# Substitutions at the interface of a minibinder and a DUF5675 protein

The target, a DUF5675 domain-containing protein from Bacteroidota: MELLLEREYDSSGTSGILSCEERFVCFTIELPWRDNKRMISCIPEGRYPLALRYSERHRWHLQVQNVPGRSLILLHKANNAAKELKGCIAPVSELVRPGVGKRSNDAFCKLMQLVKGGLERREEAWLRLTKL

The starting design, a 90-residue minibinder: MKELYRLIRKRYMRMLKYVEENGSEEDAQEIKRLMKKGKKVYKEKLAEYDAIPKGNEKERDKVLAEALDKLLKIQQKMVDIVEEVKRENQ

Structure prediction before any mutation:
């Protein structure tokens, strides 16, 4: 399974369209591009394996693996990248403005329904990040 | 809905510019035809979206997903043209 994230960069935040096999899944928000600097930048374009991850804070969620120079890059719930993200990616149901969306919980649940079962069966899932 | 269309239209415009510079006039006219089709889809779906009460988020999300699916299919037809132009210029 391969998810395609097409992003548009802005100084206020990064907005994206997430799809699978040309079918819309959700939008995304991220921090602006700041040269892959920890805590302030979205991650580089590329193709990354996804892993299922559990934590008490986020419960079941996804980790974006093998990101150069970064650790613990997650797909988790948030509606405002500047206030809530430090390099992670948040699914949202609606884009309001660059890096800001609405109803992340609904979008996150849709994303997890799409990918969780396959990952539990040890099937591969990939995230490909490109410029829109 | 406006932010959705803004992102998609920006992609359409980039593909049009590429084909205008590197492809045939016929290819560029086909991209323009597809862009008009996308604008029509957006206007139709925006009207459907606005007709649904703001509290009915499930139905609004359904319309938004339908709009995106149609716009991404149109985008794919433009991508196919761009890729053909790239192959012809190798």
């Amino acid at each position: 399974m391969e998810l395609l994230l097409e992003r548009e960069y802005d100084s206020s935040g990064t907005s994206g369209i997430l799809s699978c096999e040309e079918r819309f899944v959700c939008f995304t928000i991220e921090l602006p591009w700041r040269d892959n600097k920890r805590m302030i930048s979205c991650i580089p374009e590329g193709r990354y394996p996804l892993a299922l991850r559990y934590s008490e804070r986020h419960r079941w969620h996804l980790q974006v693996q093998n990101v150069p120079g970064r650790s613990l890059i997650l797909l988790h719930k948030a509606n405002n990248a500047a206030k809530e993200l430090k390099g992670c990616i948040a699914p949202v149901s609606e884009l309001v403005r660059p890096g800001v969306g609405k109803r992340s919980n609904d979008a996150f649940c849709k994303l997890m329904q799409l990918v969780k079962g396959g990952l539990e069966r040890r099937e591969e899932a990939w995230l490909r990040l490109t410029k829109l | 809905m406006k932010e959705l269309y803004r992102l998609i239209r920006k992609r359409y415009m980039r593909m049009l510019k590429y084909v205008e510079e590197n492809g045939s006039e016929e290819d560029a006219q086909e991209i323009k035809r597809l862009m008009k089709k996308g604008k029509k889809v957006y206007k139709e779906k925006l009207a459907e979206y606005d007709a649904i009460p703001k509290g009915n988020e499930k139905e609004r999300d359904k319309v938004l997903a339908e709009a995106l699916d149609k716009l991404l299919k149109i985008q794919q037809k433009m991508v196919d043209i761009v890729e053909e132009v790239k192959r012809e210029n190798q």

The site lay mostly on the target's strands, where I17, F24, F27 and L95 offered a hydrophobic surface, joined by the terminal L132. Its charged residues included the acidic E6, E8, E22, E94 and D106 and the basic R23, R103 and K110. All structures and binding effects described here were computed, not measured in a laboratory.

Each candidate carried substitutions in the best binder so far, the incumbent, and was compared with it. The starting design itself could not be placed reliably on the target.

## Helix 3 and the hydrophobic surface

With E57H+L64R+A65D, predicted binding came out far stronger than for the starting design. The binder now had a defined pose, with its H57 against target R103. Binder R64 lay on target F24 and F27 and hydrogen-bonded to the S93 backbone, despite the like charge of R103 nearby. Binder D65 touched target F24 and formed a salt bridge with K110. Arginine's aliphatic stem and polar tip plausibly suited this mixed surface, but no substitution could be credited alone. All three were carried forward.

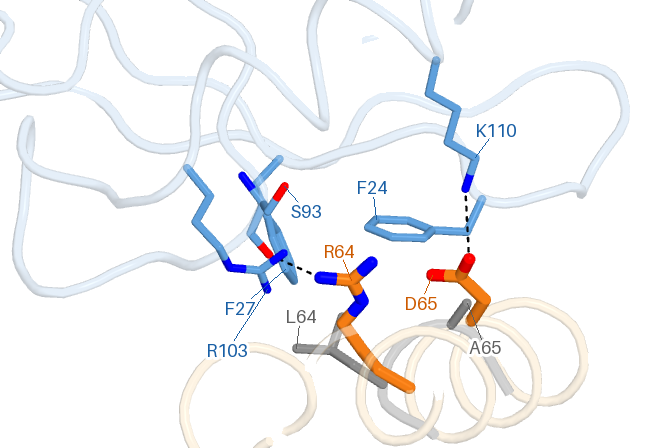
L64R and A65D beside target F24, F27, S93, R103 and K110, with old side chains in gray, new ones in orange and target residues in blue. In every panel, a dashed line is a polar contact in that particular model; the description keeps to bonds found in a majority of the models.

L7M, compared with the incumbent, was predicted to preserve affinity. On helix 1, the leucine had touched target E8, I17 and L132. Methionine gave up E8 and reached S15, G16 and L95, while binder R14 and R64 lost their packing on target L132 and F27, respectively. Gains and losses may have cancelled, and leucine stayed.

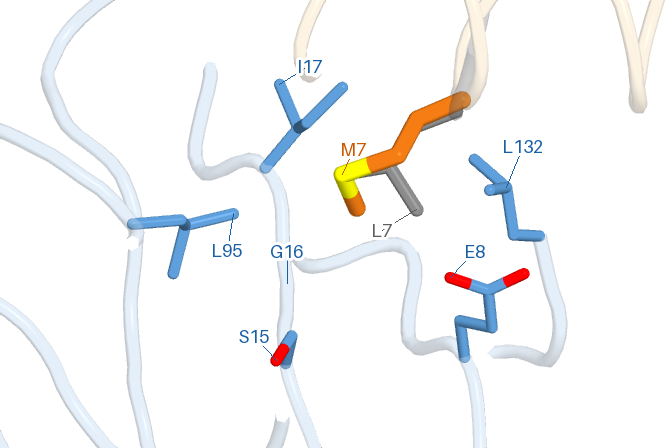
L7M among target E8, S15, G16, I17, L95 and L132.

For the L72T variant, computed affinity fell relative to the incumbent. Leucine had rested against target E22 and F24, whereas threonine only grazed E22. Packing was also lost elsewhere, including that of binder I8 on target I17. A short, polar side chain probably covered this aromatic patch less well.

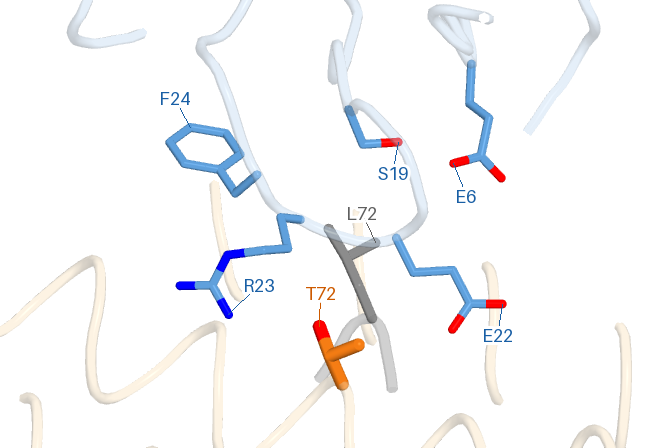
L72T with target E6, S19, E22, R23 and F24.

## Charged residues around the site

K10R+D65H was worth a look, because it impaired modelled binding. Binder R10 kept the lysine's salt bridge to target E8 and added packing there. Binder H65 still touched target F24 but lost the bridge to K110, and binder R64 left target F24 and paired with E94. Losing the acid at position 65 seemed the likelier cause, although neither substitution was tested alone.

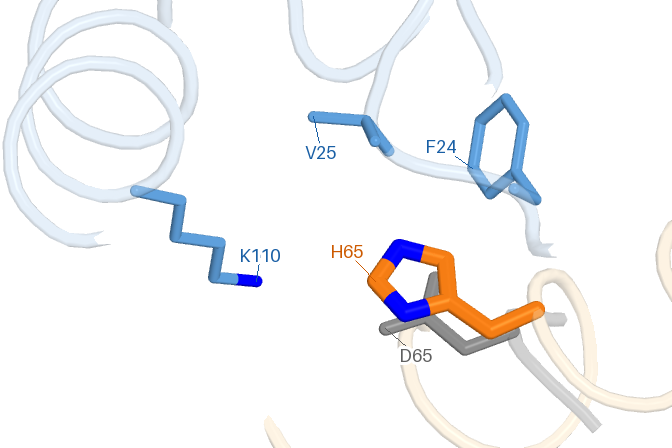
D65H with target F24, V25 and K110.

With R11A+R64A, predicted binding came out weaker than for the incumbent. Binder R11 had bridged to target E6 and leaned on L132, which alanine scarcely reached. Binder A64 kept none of the arginine's contacts with target F24, F27 and S93. Both positions appeared to need length to engage the target, though their shares of the loss were unresolved.

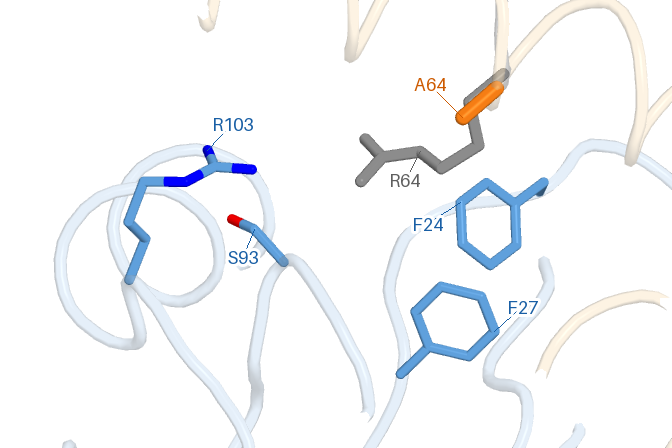
R64A with target F24, F27, S93 and R103.

R14N+Q76R, compared with the incumbent, was predicted to enhance affinity greatly. Binder N14 retained the hydrogen bond to the backbone of target L132 but shed the arginine's packing. Binder R76 lay against target E22, as the glutamine had, and added a salt bridge to it. That charge pair was the most evident explanation, although position 14 may have contributed. Both substitutions entered the incumbent.

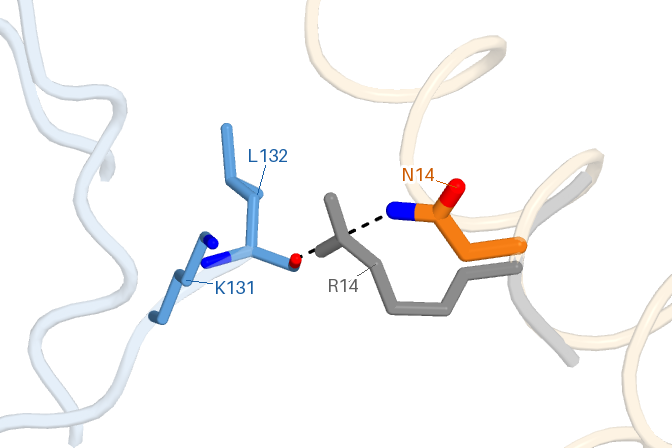
R14N beside target K131 and L132.

For the K10N variant, expected affinity fell relative to the incumbent. The lysine had both packed against target E8 and formed a salt bridge with it, while asparagine offered only a hydrogen bond. As the sole substitution, it suggested that a short, neutral donor could not replace a long, positive side chain opposite this glutamate.

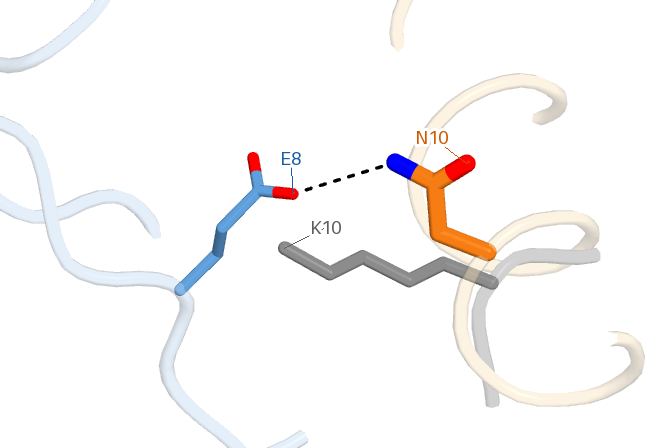
K10N opposite target E8.

## Around target F24

K10Y+D69V+L72Y deserved a look, because it severely impaired predicted binding. Binder Y10 abandoned target E8 for L132. Binder D69 had held target R23 through packing and a salt bridge and had hydrogen-bonded to the F24 backbone, whereas valine made no lasting contact. Binder Y72 kept target F24 but lost E22, and even the unchanged binder D65 parted from target F24 and K110. Losing charge pairs on both helices probably accounted for much of the drop.

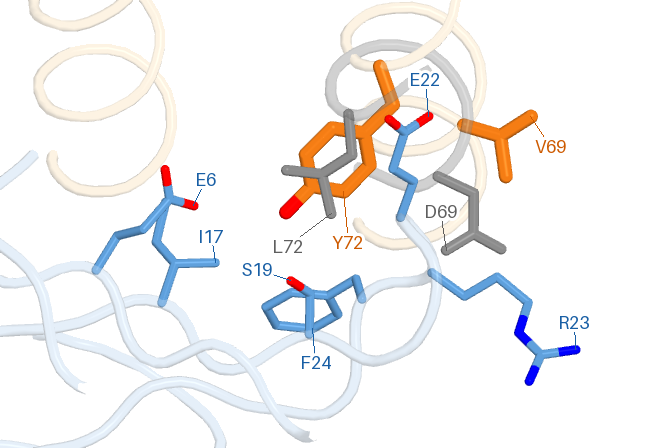
L72Y and D69V with target E6, I17, S19, E22, R23 and F24.

With D65N+L68I, computed binding came out far weaker than for the incumbent. Binder N65 stayed on target F24 but, lacking a charge, lost the bridge to K110. Binder I68 touched target F24 and F27 just as leucine had, yet binder R64 slipped off target F24 and binder L72 off target E22. The missing charge echoed the candidate containing D65H, though isoleucine's branch close to the backbone may also have disturbed how the helix sat.

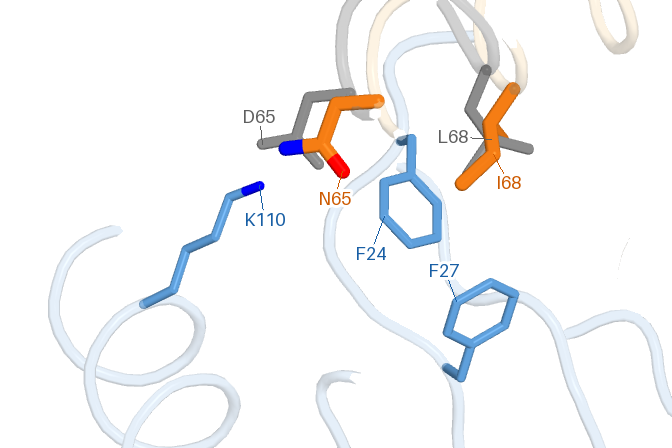
L68I and D65N with target F24, F27 and K110.

K10L+L72M, set against the incumbent, was predicted to reduce affinity sharply. Binder L10 still touched target E8 but could not form the salt bridge. Binder M72 kept target F24 and exchanged E22 for S19. Nearby, binder L68 lost target F27, and binder Q75 lost its hydrogen bond to target E6. The result fitted a need for charge at position 10, without excluding a cost from the methionine.

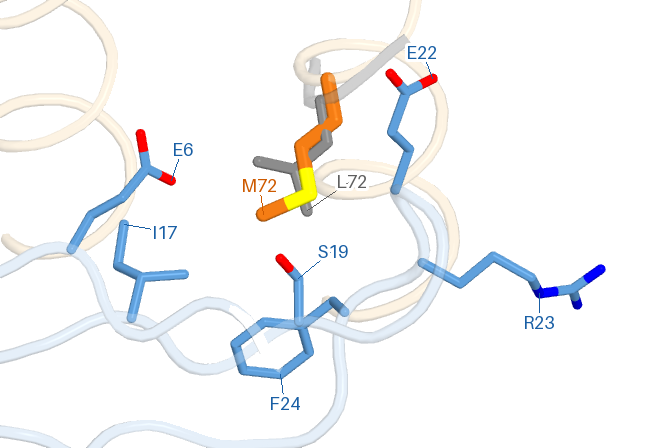
L72M with target E6, I17, S19, E22, R23 and F24.

For the L68G variant, predicted affinity rose far above that of the incumbent. Leucine had sat on target F24 and F27, and glycine hardly brushed F24. Helix 1, however, gained packing, with binder L4 on target F24 and binder L7 on target F27, while binder D65 came off target F24. Glycine usually costs helix stability, but here removing the side chain may have let the binder settle differently around the aromatic pair. L68G was carried forward.

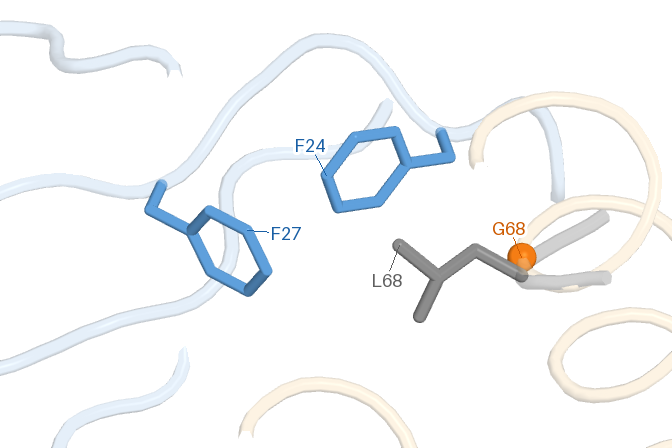
L68G facing target F24 and F27.

## The acidic and basic flanks

L72R+R76A merited attention, because it weakened modelled binding. Binder R72 traded leucine's packing on target E22 and F24 for a salt bridge to E6 and hydrogen bonds to S19 and the E21 backbone. Binder A76 lost the arginine's whole hold on target E22. The new polar contacts apparently did not repay what the two positions had given up.

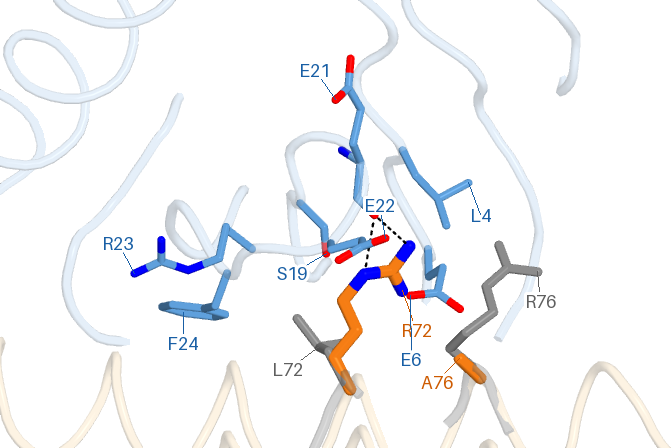
L72R and R76A with target E6, S19, E21, E22 and F24.

With K10R+R11Y, predicted binding came out weaker than for the incumbent. Binder R10 again preserved the interactions with target E8. Binder Y11 stayed against target L132 but lost the bridge to E6, and binder N14 lost its hydrogen bond to the target backbone. The contacts pointed to position 11, although both candidates containing K10R fared worse, so that substitution could not be assumed harmless.

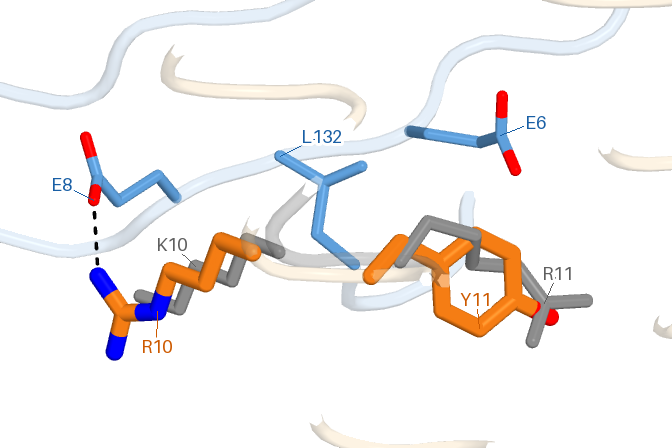
R11Y and K10R with target E6, E8 and L132.

D61Y+R64W+D65V, compared with the incumbent, was predicted to reduce affinity greatly. Binder D61 and D65 had paired with target R103 and K110, respectively. The tyrosine instead touched target S93 and hydrogen-bonded to the V25 backbone, while the valine made only glancing contact. Binder W64 kept target F27 but lost F24 and the S93 hydrogen bond. This basic flank seemed better served by complementary charges than by hydrophobic bulk.

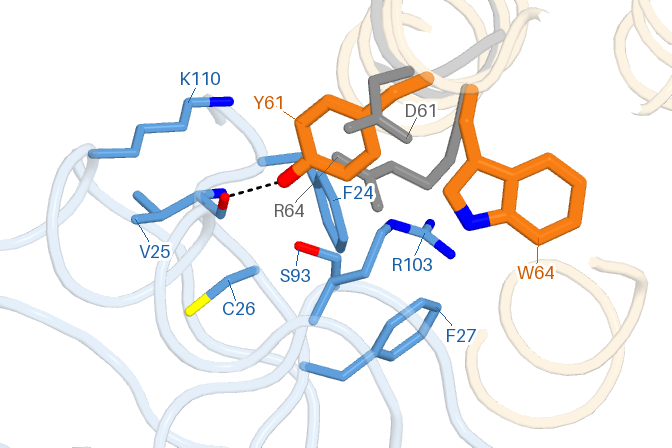
R64W and D61Y with target F24, V25, F27, S93, R103 and K110.

## From target L132 across to R103

For the N14I variant, computed affinity stayed about level with the incumbent. Isoleucine replaced the hydrogen bond to the backbone of target L132 with packing on that residue, which binder K10 also gained and binder L7 lost. Either kind of contact seemed acceptable at the target's terminus, and asparagine was retained.

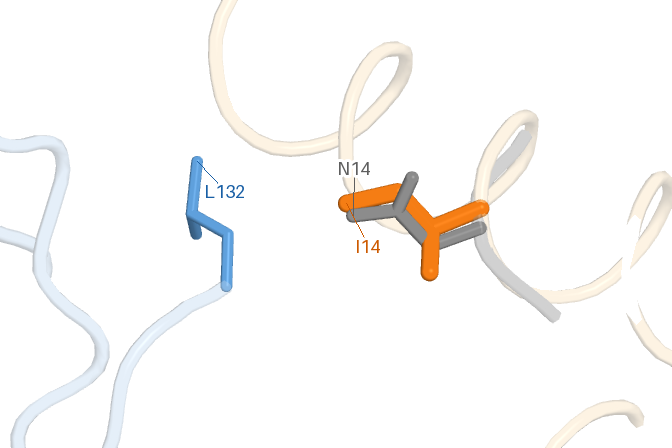
N14I beside target L132.

L7R+I8Y+H57L was worth examining, because it badly impaired predicted binding. Binder R7 gained a salt bridge to target E8 and a hydrogen bond to the S15 backbone, but lost leucine's contact with F27. Binder Y8 and L57 kept their predecessors' partners, target I17 and R103. Binder R64 also left target F27, and binder N14 lost its hydrogen bond. Uncovering target F27 and placing a charge among hydrophobic residues may have been costly, but the substitutions were not separated.

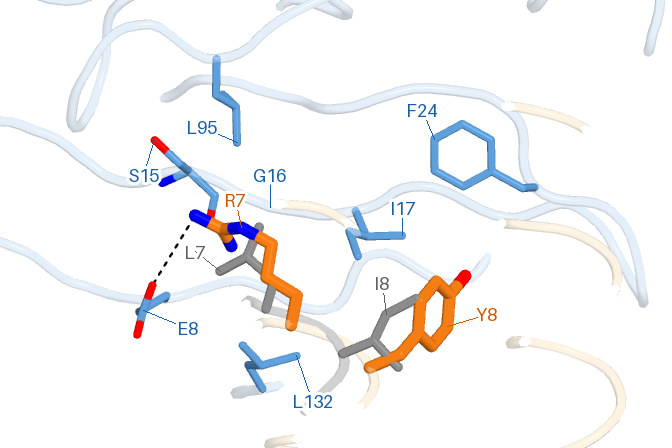
L7R and I8Y with target E8, S15, I17, F24, L95 and L132.

With I8V, modelled binding came out about equal to that of the incumbent. The shorter valine only skimmed target I17, on which isoleucine had rested, and binder D69 lost its salt bridge to target R23. The contacts did not explain why these losses cost so little. Isoleucine stayed.

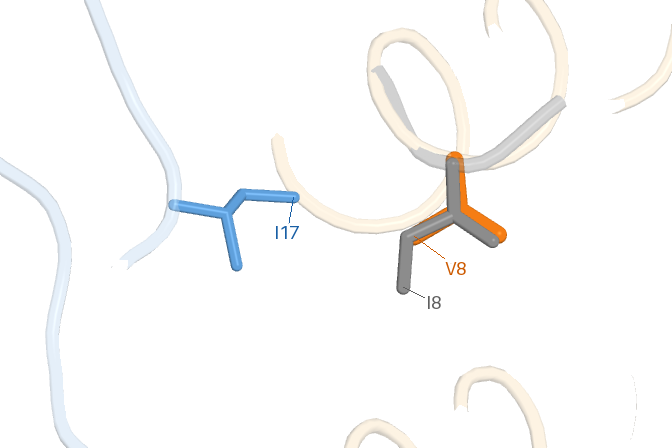
I8V beside target I17.

K10N+D61W+D69W, compared with the incumbent, was predicted to reduce affinity. Binder N10 again made only a hydrogen bond to target E8. Binder W61 spread over target S93, R103 and D106, and binder W69 lay on target R23, but the aspartates' salt bridges and the hydrogen bond to the target F24 backbone were gone. Since K10N alone had weakened an earlier incumbent in the predictions, the tryptophans' own effect remained uncertain.

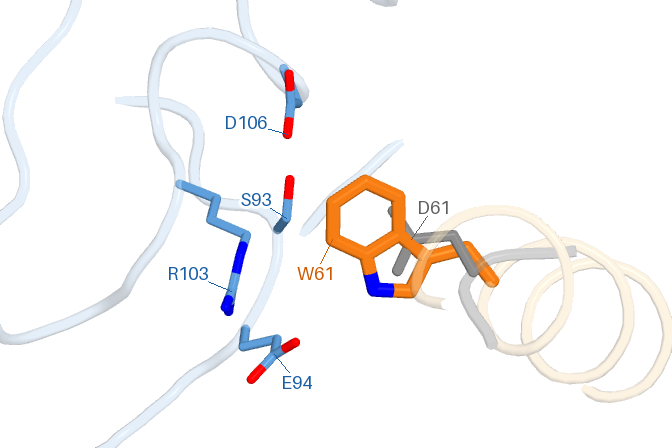
D61W with target S93, E94, R103 and D106.

## The whole interface

The best design overall was the L68G candidate, which carried R14N+E57H+L64R+A65D+L68G+Q76R relative to the start. It had a confidently modelled interface and was predicted to bind far better than the starting design.

Its sequence: MKELYRLIRKRYMNMLKYVEENGSEEDAQEIKRLMKKGKKVYKEKLAEYDAIPKGNHKERDKVRDEAGDKLLKIQRKMVDIVEEVKRENQ

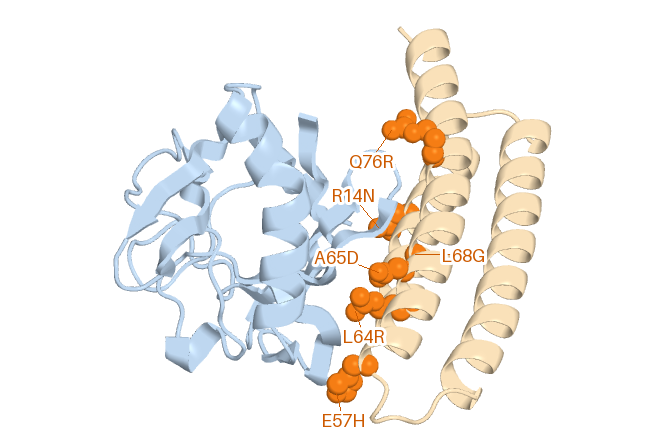
The final complex, with the target in pale blue, the binder in pale orange and side chains that differ from the start as orange spheres.

The predictions favored a binder that covered the target's hydrophobic strands with helices 1 and 3 and matched the surrounding charges. Binder L4, L7, R64 and L72 shared the cover of target F24 and F27. Position 72 did best with leucine, position 7 accepted leucine or methionine, and position 68 did far better with glycine than with leucine. Position 8 tolerated valine, and position 14 isoleucine.

Around that core, the favored design set long basic side chains, binder K10, R11 and R76, against target E8, E6 and E22, respectively. Short acids, binder D61, D65 and D69, met target R103, K110 and R23. Of these binder positions, only 10 was tested alone, and the D69 bridge appeared dispensable in one candidate. The predictions argued against neutralizing these charges, shrinking binder L72 to a polar residue, or trading salt bridges for aromatic bulk.